# Mutating a nanobody against a CheY-like protein

The target is a CheY-like chemotaxis protein from Mangrovibacterium: MIVVDSLKILIAEDVESNFLYLNAVLSKIKAEIVWAKNGREAVELFKKHENFDLILMDLQMPEMNGYEATRLIKSINPNIRIIAQTAFAMAEDRAKALEAGCDEYLAKPIRSKDLLNLVEKFMHV

The starting binder is a 125-residue nanobody: QVQLVESGGGSVQAGGSLRLSCAASGKPITVKVLGWFRQAPGKEREGVAALLPAQGITYYADSVKGRFTVSLDNAKNTVYLQMNSLKPEDTALYYCAAGRRLLGPALSESNYDYWGQGTQVTVSA

Residues are numbered sequentially along each chain, not by an antibody scheme. All structures and mutation effects here come from computer prediction rather than measurement.

The nanobody's CDR1 loop runs along the target's N-terminal strand, hydrogen bonding backbone to backbone with Met1, Val3 and Asp5. CDR2 and CDR3 reach the target's Leu7, its loop around Asn51 and Asp53, and the end of its last helix at Met123 and His124.

## Tyr59Leu and Arg101Trp

In CDR2, Tyr59 rests on target Met123 and His124. In CDR3, Arg101 touches target Asn51 and hydrogen bonds to the backbone of Glu50 and Phe52. With Tyr59Leu and Arg101Trp, predicted recognition of the target is poorer than at the start. No reliable pose emerges, and either mutation could be responsible.

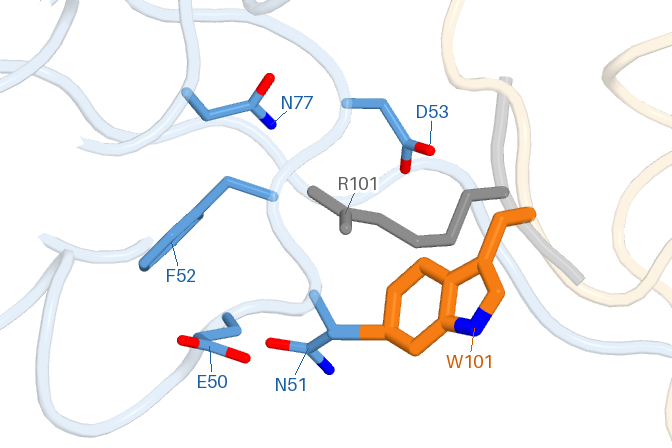
Arg101Trp near target Glu50 to Asp53, with the old side chain in gray, the new one in orange and target residues in blue. Dashes in these pictures mark polar contacts in a single prediction; the discussion ignores those that don't recur across predictions.

## Val31Arg

CDR1's Val31 makes backbone hydrogen bonds with target Val3 and Asp5. The predicted binding call for Val31Arg is a loss. The variant's placement is uncertain, but a long, charged side chain may be hard to fit where the backbones run so close.

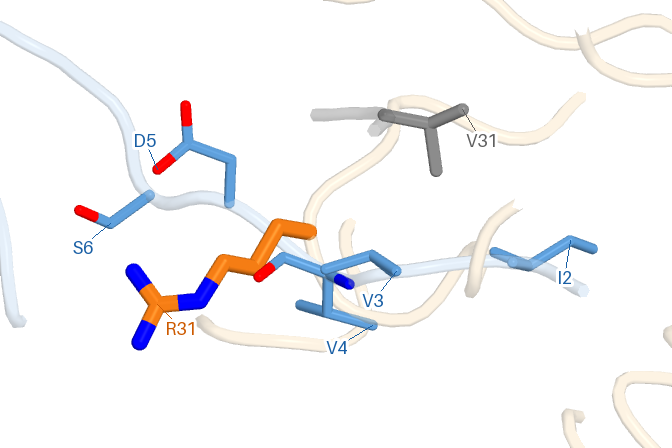
Val31Arg laid onto the earlier pose, beside target Ile2 to Ser6.

## Ile29Trp and Pro53Leu

The binder's Ile29, in CDR1, pairs with the backbone of target Met1 and Val3 and leans on Ile2. CDR2's Pro53 contacts target Val4. With Ile29Trp and Pro53Leu, the modelled hold on the target is weaker. There is no dependable pose. Tryptophan might crowd the paired strands, though its effect can't be separated from the leucine's.

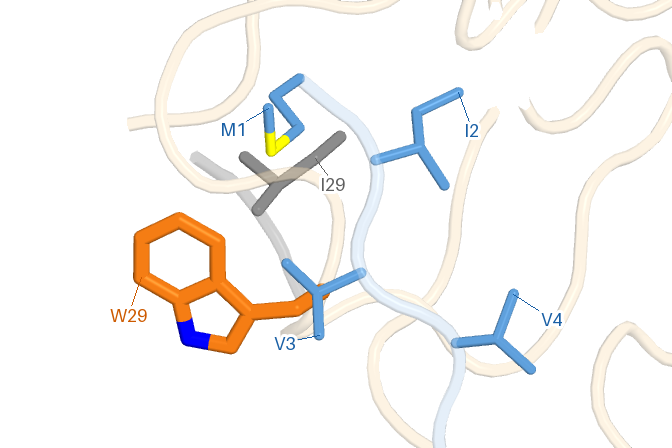
Ile29Trp laid onto the earlier pose, beside target Met1 to Val4.

## Ile29Val and Ala106Pro

Ile29Val trims the binder side chain lying against target Ile2. Ala106Pro replaces a CDR3 residue whose backbone hydrogen bonds with target Met123. Together they are predicted to make the nanobody bind worse, and its position is unresolved. Proline has no amide hydrogen and restricts the backbone, making it a plausible but unproven cause.

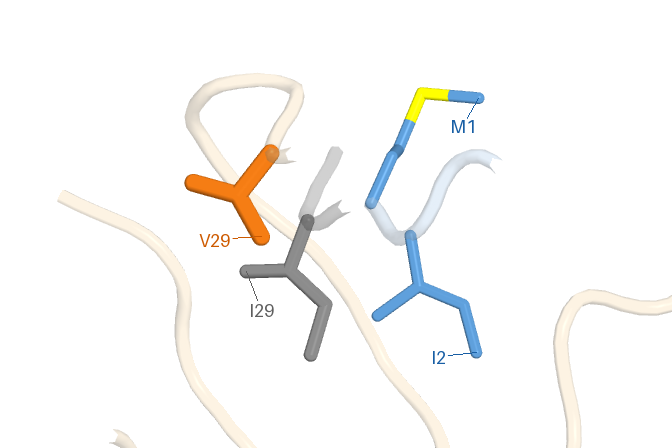
Ile29Val beside target Met1 and Ile2.

## Arg101Leu

Arg101Leu, on its own, replaces the arginine that bonds to the backbone of target Glu50 and Phe52. It is expected to strengthen the complex, and this variant becomes the best design so far.

Leucine gives up those bonds but stays against target Asn51. Elsewhere, Lys32 gains contact with target Leu7 and Ile57 with target Val125, while Pro105 loses Val125. The arginine's bonds appear dispensable, perhaps because they barely repay the cost of pulling a charge out of water.

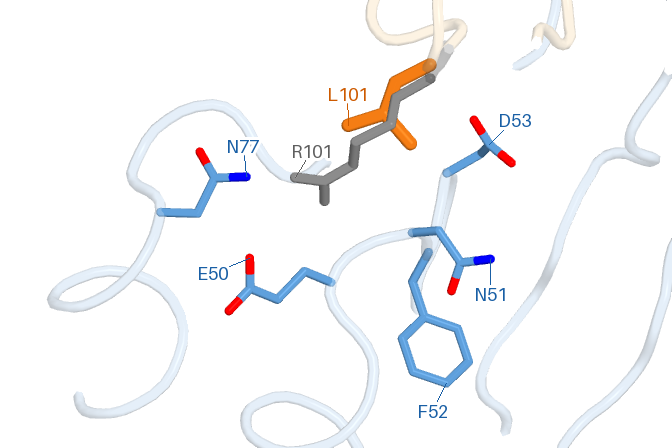
Arg101Leu near target Glu50 to Asp53.

## Lys32His

CDR1's Lys32 lies across target Asp5, Ser6 and Leu7, hydrogen bonds to the backbone of Asn51 and forms a salt bridge with Asp53. Once Lys32His is made, the binder is predicted to grip far more loosely than the best design so far. No convincing pose remains. Histidine is shorter and mostly neutral, so it probably can't replace the salt bridge.

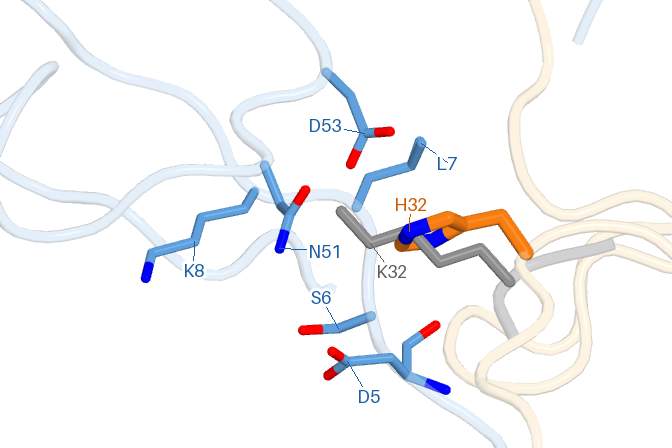
Lys32His among target Asp5 to Lys8, Asn51 and Asp53.

## Leu103Lys and Ala106Glu

In CDR3, Leu103 only grazes the target around Asp53 and Asn79 to Arg81, and Ala106 now just brushes target His124. With Leu103Lys and Ala106Glu, computed recognition is much poorer. The binder can't be placed reliably, and such light contacts don't explain so large a drop.

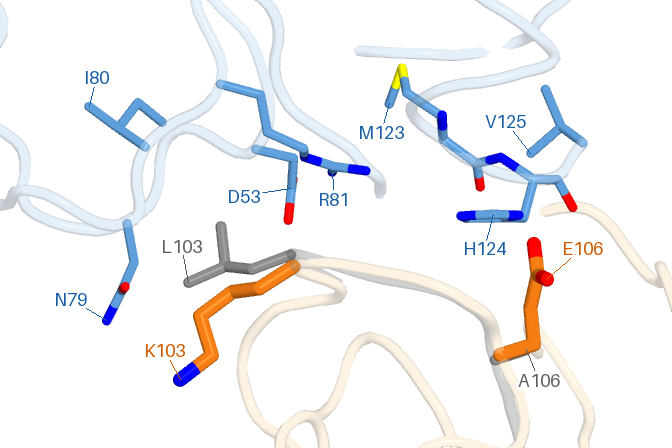
Leu103Lys and Ala106Glu laid onto the earlier pose, near target Asp53, Asn79 to Arg81 and Met123 to Val125.

## Lys32Asn and Leu103Ser

Lys32Asn replaces the partner of target Asp53, and Leu103Ser shrinks a side chain lying loosely near target Ile80. The predicted call is a loss, with no trustworthy pose. Asparagine lacks lysine's charge and reach, which fits the histidine result, although the serine may also contribute.

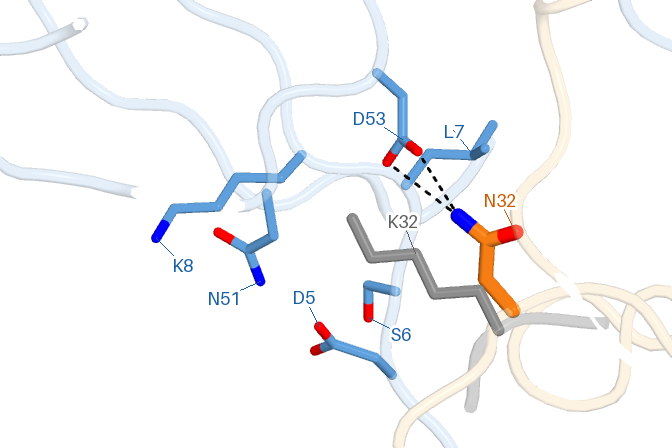
Lys32Asn among target Asp5 to Lys8, Asn51 and Asp53.

## Gln55Arg

CDR2's Gln55 sits against target Leu7 and hydrogen bonds to the backbone of target Lys30. In the Gln55Arg variant, the modelled hold is far weaker and the arrangement is uncertain. Arginine also donates hydrogen bonds, but its length and charge may not suit a spot that fits a neutral amide.

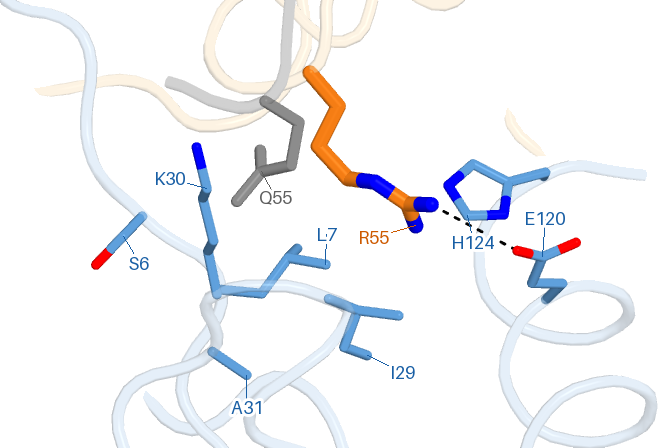
Gln55Arg near target Ser6, Leu7 and Ile29 to Ala31.

## Ile29Tyr and Leu102Phe

The binder's Ile29 lies along target Met1 to Val3. CDR3's Leu102 touches target Leu7 and Met123, and its backbone bonds to Asp53. Ile29Tyr and Leu102Phe are predicted to make binding much worse. Either ring could be too bulky, but without a credible pose that is a guess.

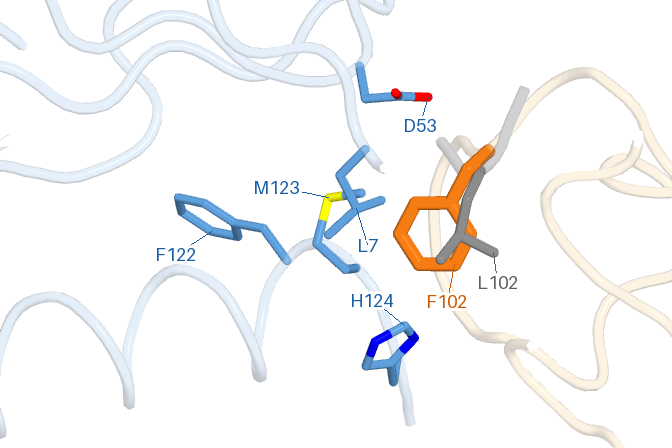
Leu102Phe near target Leu7, Asp53 and Phe122 to His124.

## Lys32Ser and Leu34Asp

These CDR1 mutations replace Lys32, which pairs with target Asp53, and Leu34, which contacts target Ile2. They are expected to weaken the complex greatly, and no clear pose is found. Both look costly: serine can't form a salt bridge, and aspartate puts a charge where a hydrophobic contact was.

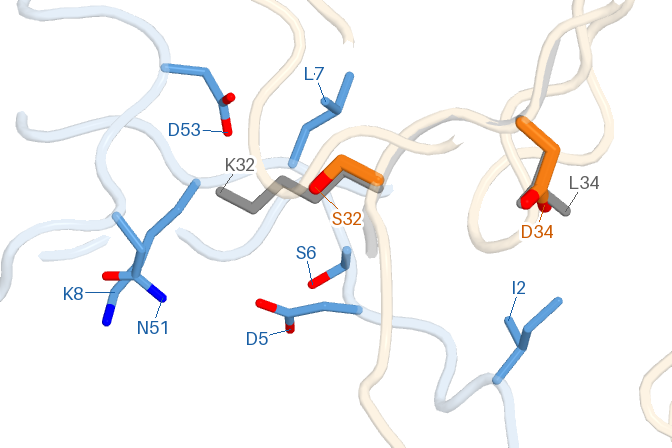
Lys32Ser and Leu34Asp laid onto the earlier pose, near target Ile2, Asp5 to Lys8 and Asp53.

## Leu101Ile

Leu101Ile swaps the CDR3 residue resting on target Asn51 for its isomer. The binder is predicted to grip far more loosely, and its placement becomes unreliable. That contact doesn't explain the size of the effect. Isoleucine branches closer to the backbone than leucine or arginine, which may disturb the loop.

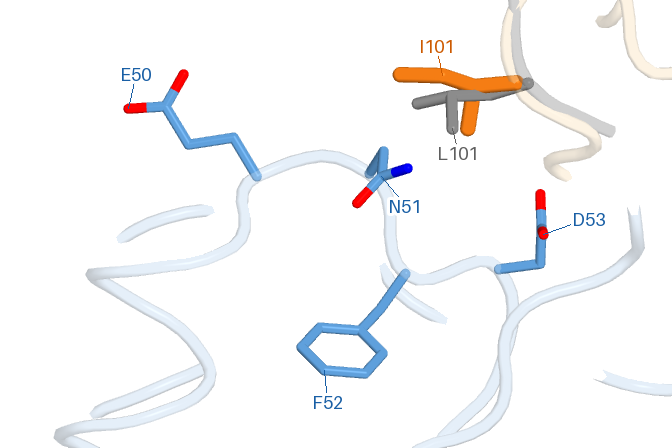
Leu101Ile beside target Glu50 to Asp53.

## Leu34Val and Pro53Phe

The binder's Leu34 touches target Ile2, and its Pro53 touches target Val4. With Leu34Val and Pro53Phe, predicted recognition is about equal to that of the best design so far, and neither mutation is kept.

Val34 hardly reaches the target, while Phe53 spreads over target Ser6, Leu7, Asp53 and Met123. Lys32 gains a salt bridge with target Asp5 but loses its packing on Ser6 and Leu7. The gains and losses may simply cancel.

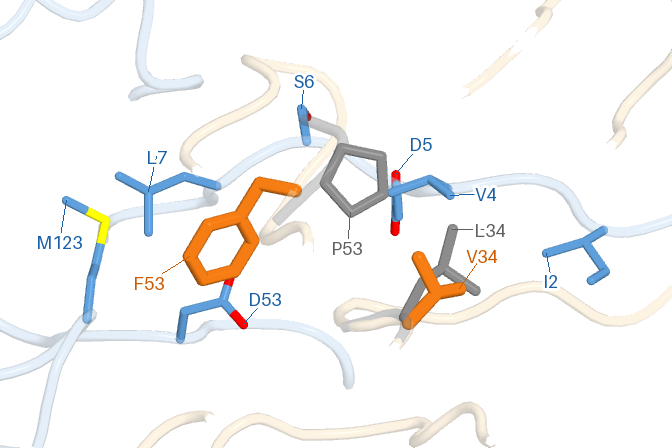
Pro53Phe and Leu34Val near target Ile2, Val4 to Leu7, Asp53 and Met123, with the old binder laid onto the new pose.

## Gly104Phe

CDR3's Gly104 makes only a glancing contact with target His124. The predicted call for Gly104Phe is a large gain, making this the best design so far.

The new ring settles against target Asn79. Pro105 regains target Val125, Ala106 recovers its backbone bond with target Met123, and Tyr59 touches Met123 again, though it loses a bond to His124. Phenylalanine probably covers unused surface and may steady the loop, since it restricts the backbone more than glycine does.

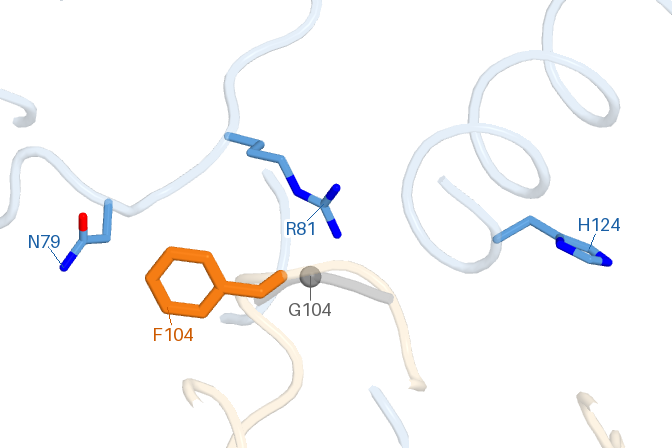
Gly104Phe near target Asn79, Arg81 and His124.

## Gln55Leu

Gln55 contacts target Leu7 and now hydrogen bonds to the backbone of both target Ile29 and Lys30. In the Gln55Leu variant, the computed hold is far weaker.

Leucine touches target Leu7, Asp53 and Phe122, but its side chain can't hydrogen bond. Lys32 and Leu102 both lose contact with target Leu7. Taken with the arginine result, this suggests that glutamine's size and neutral polar tip both matter.

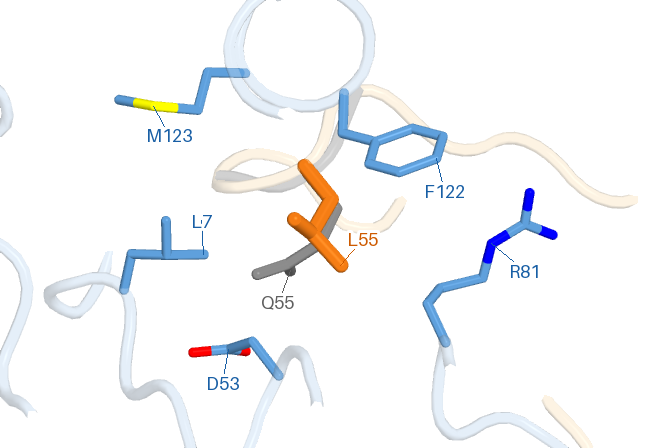
Gln55Leu near target Leu7, Asp53, Phe122 and Met123, with the old binder laid onto the new pose.

## Ile29Val and Ala54Val

Ile29Val again shortens the binder side chain against target Ile2, and Ala54Val enlarges a CDR2 residue touching target Ser6. The pair is predicted to make the nanobody bind better, and both are carried forward.

Val29 loses target Ile2 but keeps its backbone bonds, while Val54 covers target Val4, Asp5 and Ser6. The binder's Ser25 and Gly26 take over from Ala24 in bonding to target Met1. Fuller packing may help, though neither mutation is tested alone. Valine is tolerated at 29 here, which casts more suspicion on the earlier Ala106Pro.

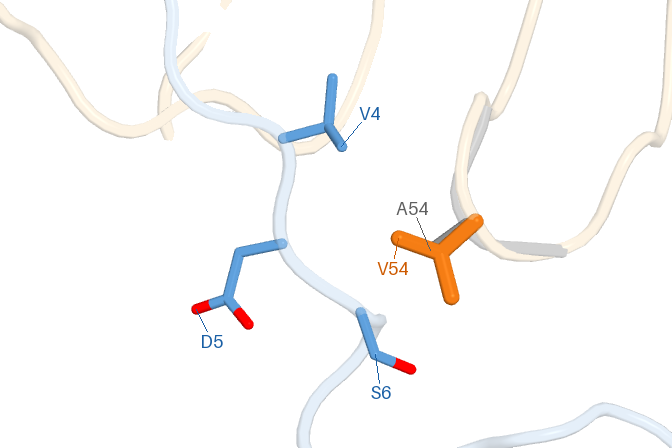
Ala54Val beside target Val4, Asp5 and Ser6.

## Val29Lys and Tyr59Phe

The binder's Val29 bonds to the backbone of target Met1 and Val3, and Tyr59 lies on target Met123 and His124. Val29Lys and Tyr59Phe are expected to strengthen the complex, giving a new best design so far.

Both residues keep those contacts, and CDR2's Leu52 and Ile57 move against target Met123. Position 29 seems to work mainly through its backbone, and losing the hydroxyl at 59 may let CDR2 nestle closer to the methionine. The credit can't be divided between them.

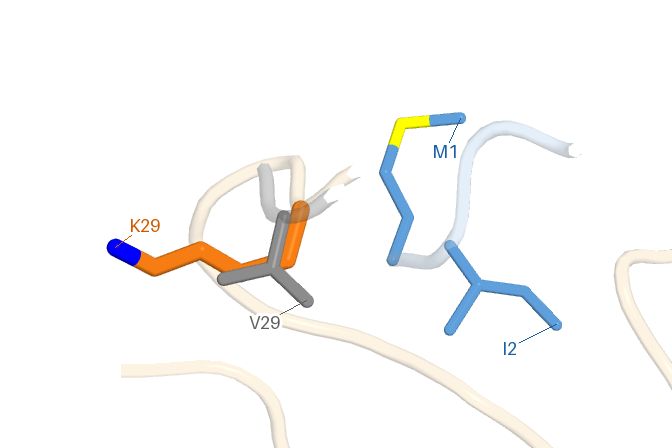
Val29Lys beside target Met1 and Ile2.

## Pro28Met and Ile57Phe

CDR1's Pro28 rests on target Met1, and CDR2's Ile57 on target Met123. Once Pro28Met and Ile57Phe are made, the binder is predicted to grip far more loosely. With no settled pose, a floppier CDR1 and crowding around target Met123 are both possible causes.

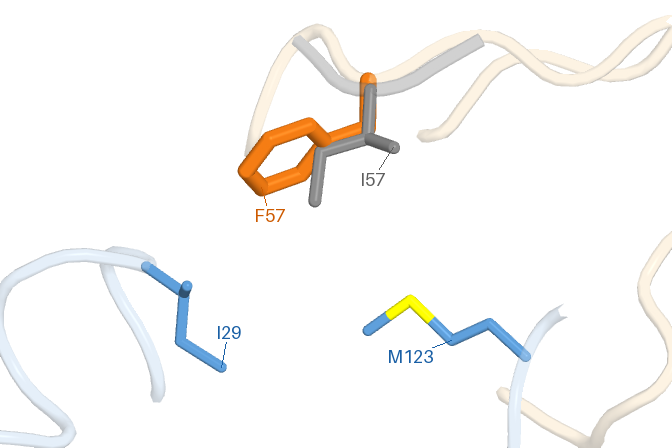
Ile57Phe laid onto the earlier pose, near target Ile29 and Met123.

## The final design

The best design overall carries Ile29Lys, Ala54Val, Tyr59Phe, Arg101Leu and Gly104Phe. It is predicted to bind far better than the start, and its interface is modelled with confidence.

Its sequence is: QVQLVESGGGSVQAGGSLRLSCAASGKPKTVKVLGWFRQAPGKEREGVAALLPVQGITFYADSVKGRFTVSLDNAKNTVYLQMNSLKPEDTALYYCAAGRLLLFPALSESNYDYWGQGTQVTVSA

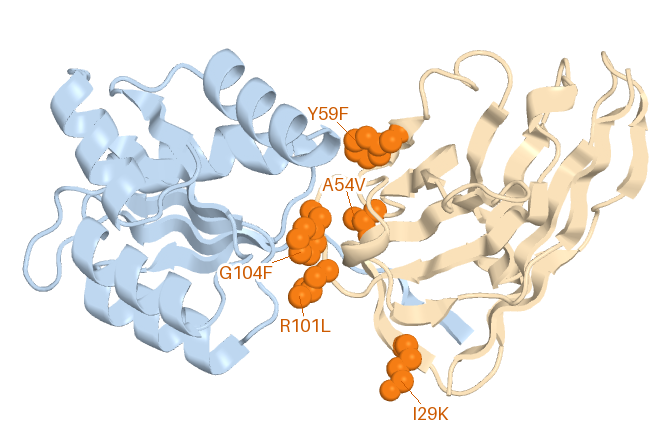
The final complex, with the target in pale blue, the binder in pale orange and the side chains that differ from the start as orange spheres.

## What this target wants

The predictions favor a CDR1 that pairs with the target's N-terminal strand through the backbone at positions 25, 26, 29 and 31. Position 29 accepts isoleucine, valine or lysine, while valine is preferred over arginine at 31. Two polar side chains appear to anchor the interface: Lys32 against target Asp53, and Gln55 against the backbone of target Ile29 and Lys30.

Around these, the predictions favor hydrophobic side chains of the right shape. Leu101 sits on target Asn51, Leu102 on Leu7, Phe104 on Asn79 and Val54 on Val4 to Ser6, while Leu52, Ile57 and Phe59 gather around target Met123.

They argue against replacing Lys32 or Gln55, and against isoleucine at 101. Aromatic rings at 29, 57 or 102, charges at 34, 103 or 106, proline at 106 and methionine at 28 also look risky, although each was tried only alongside another mutation.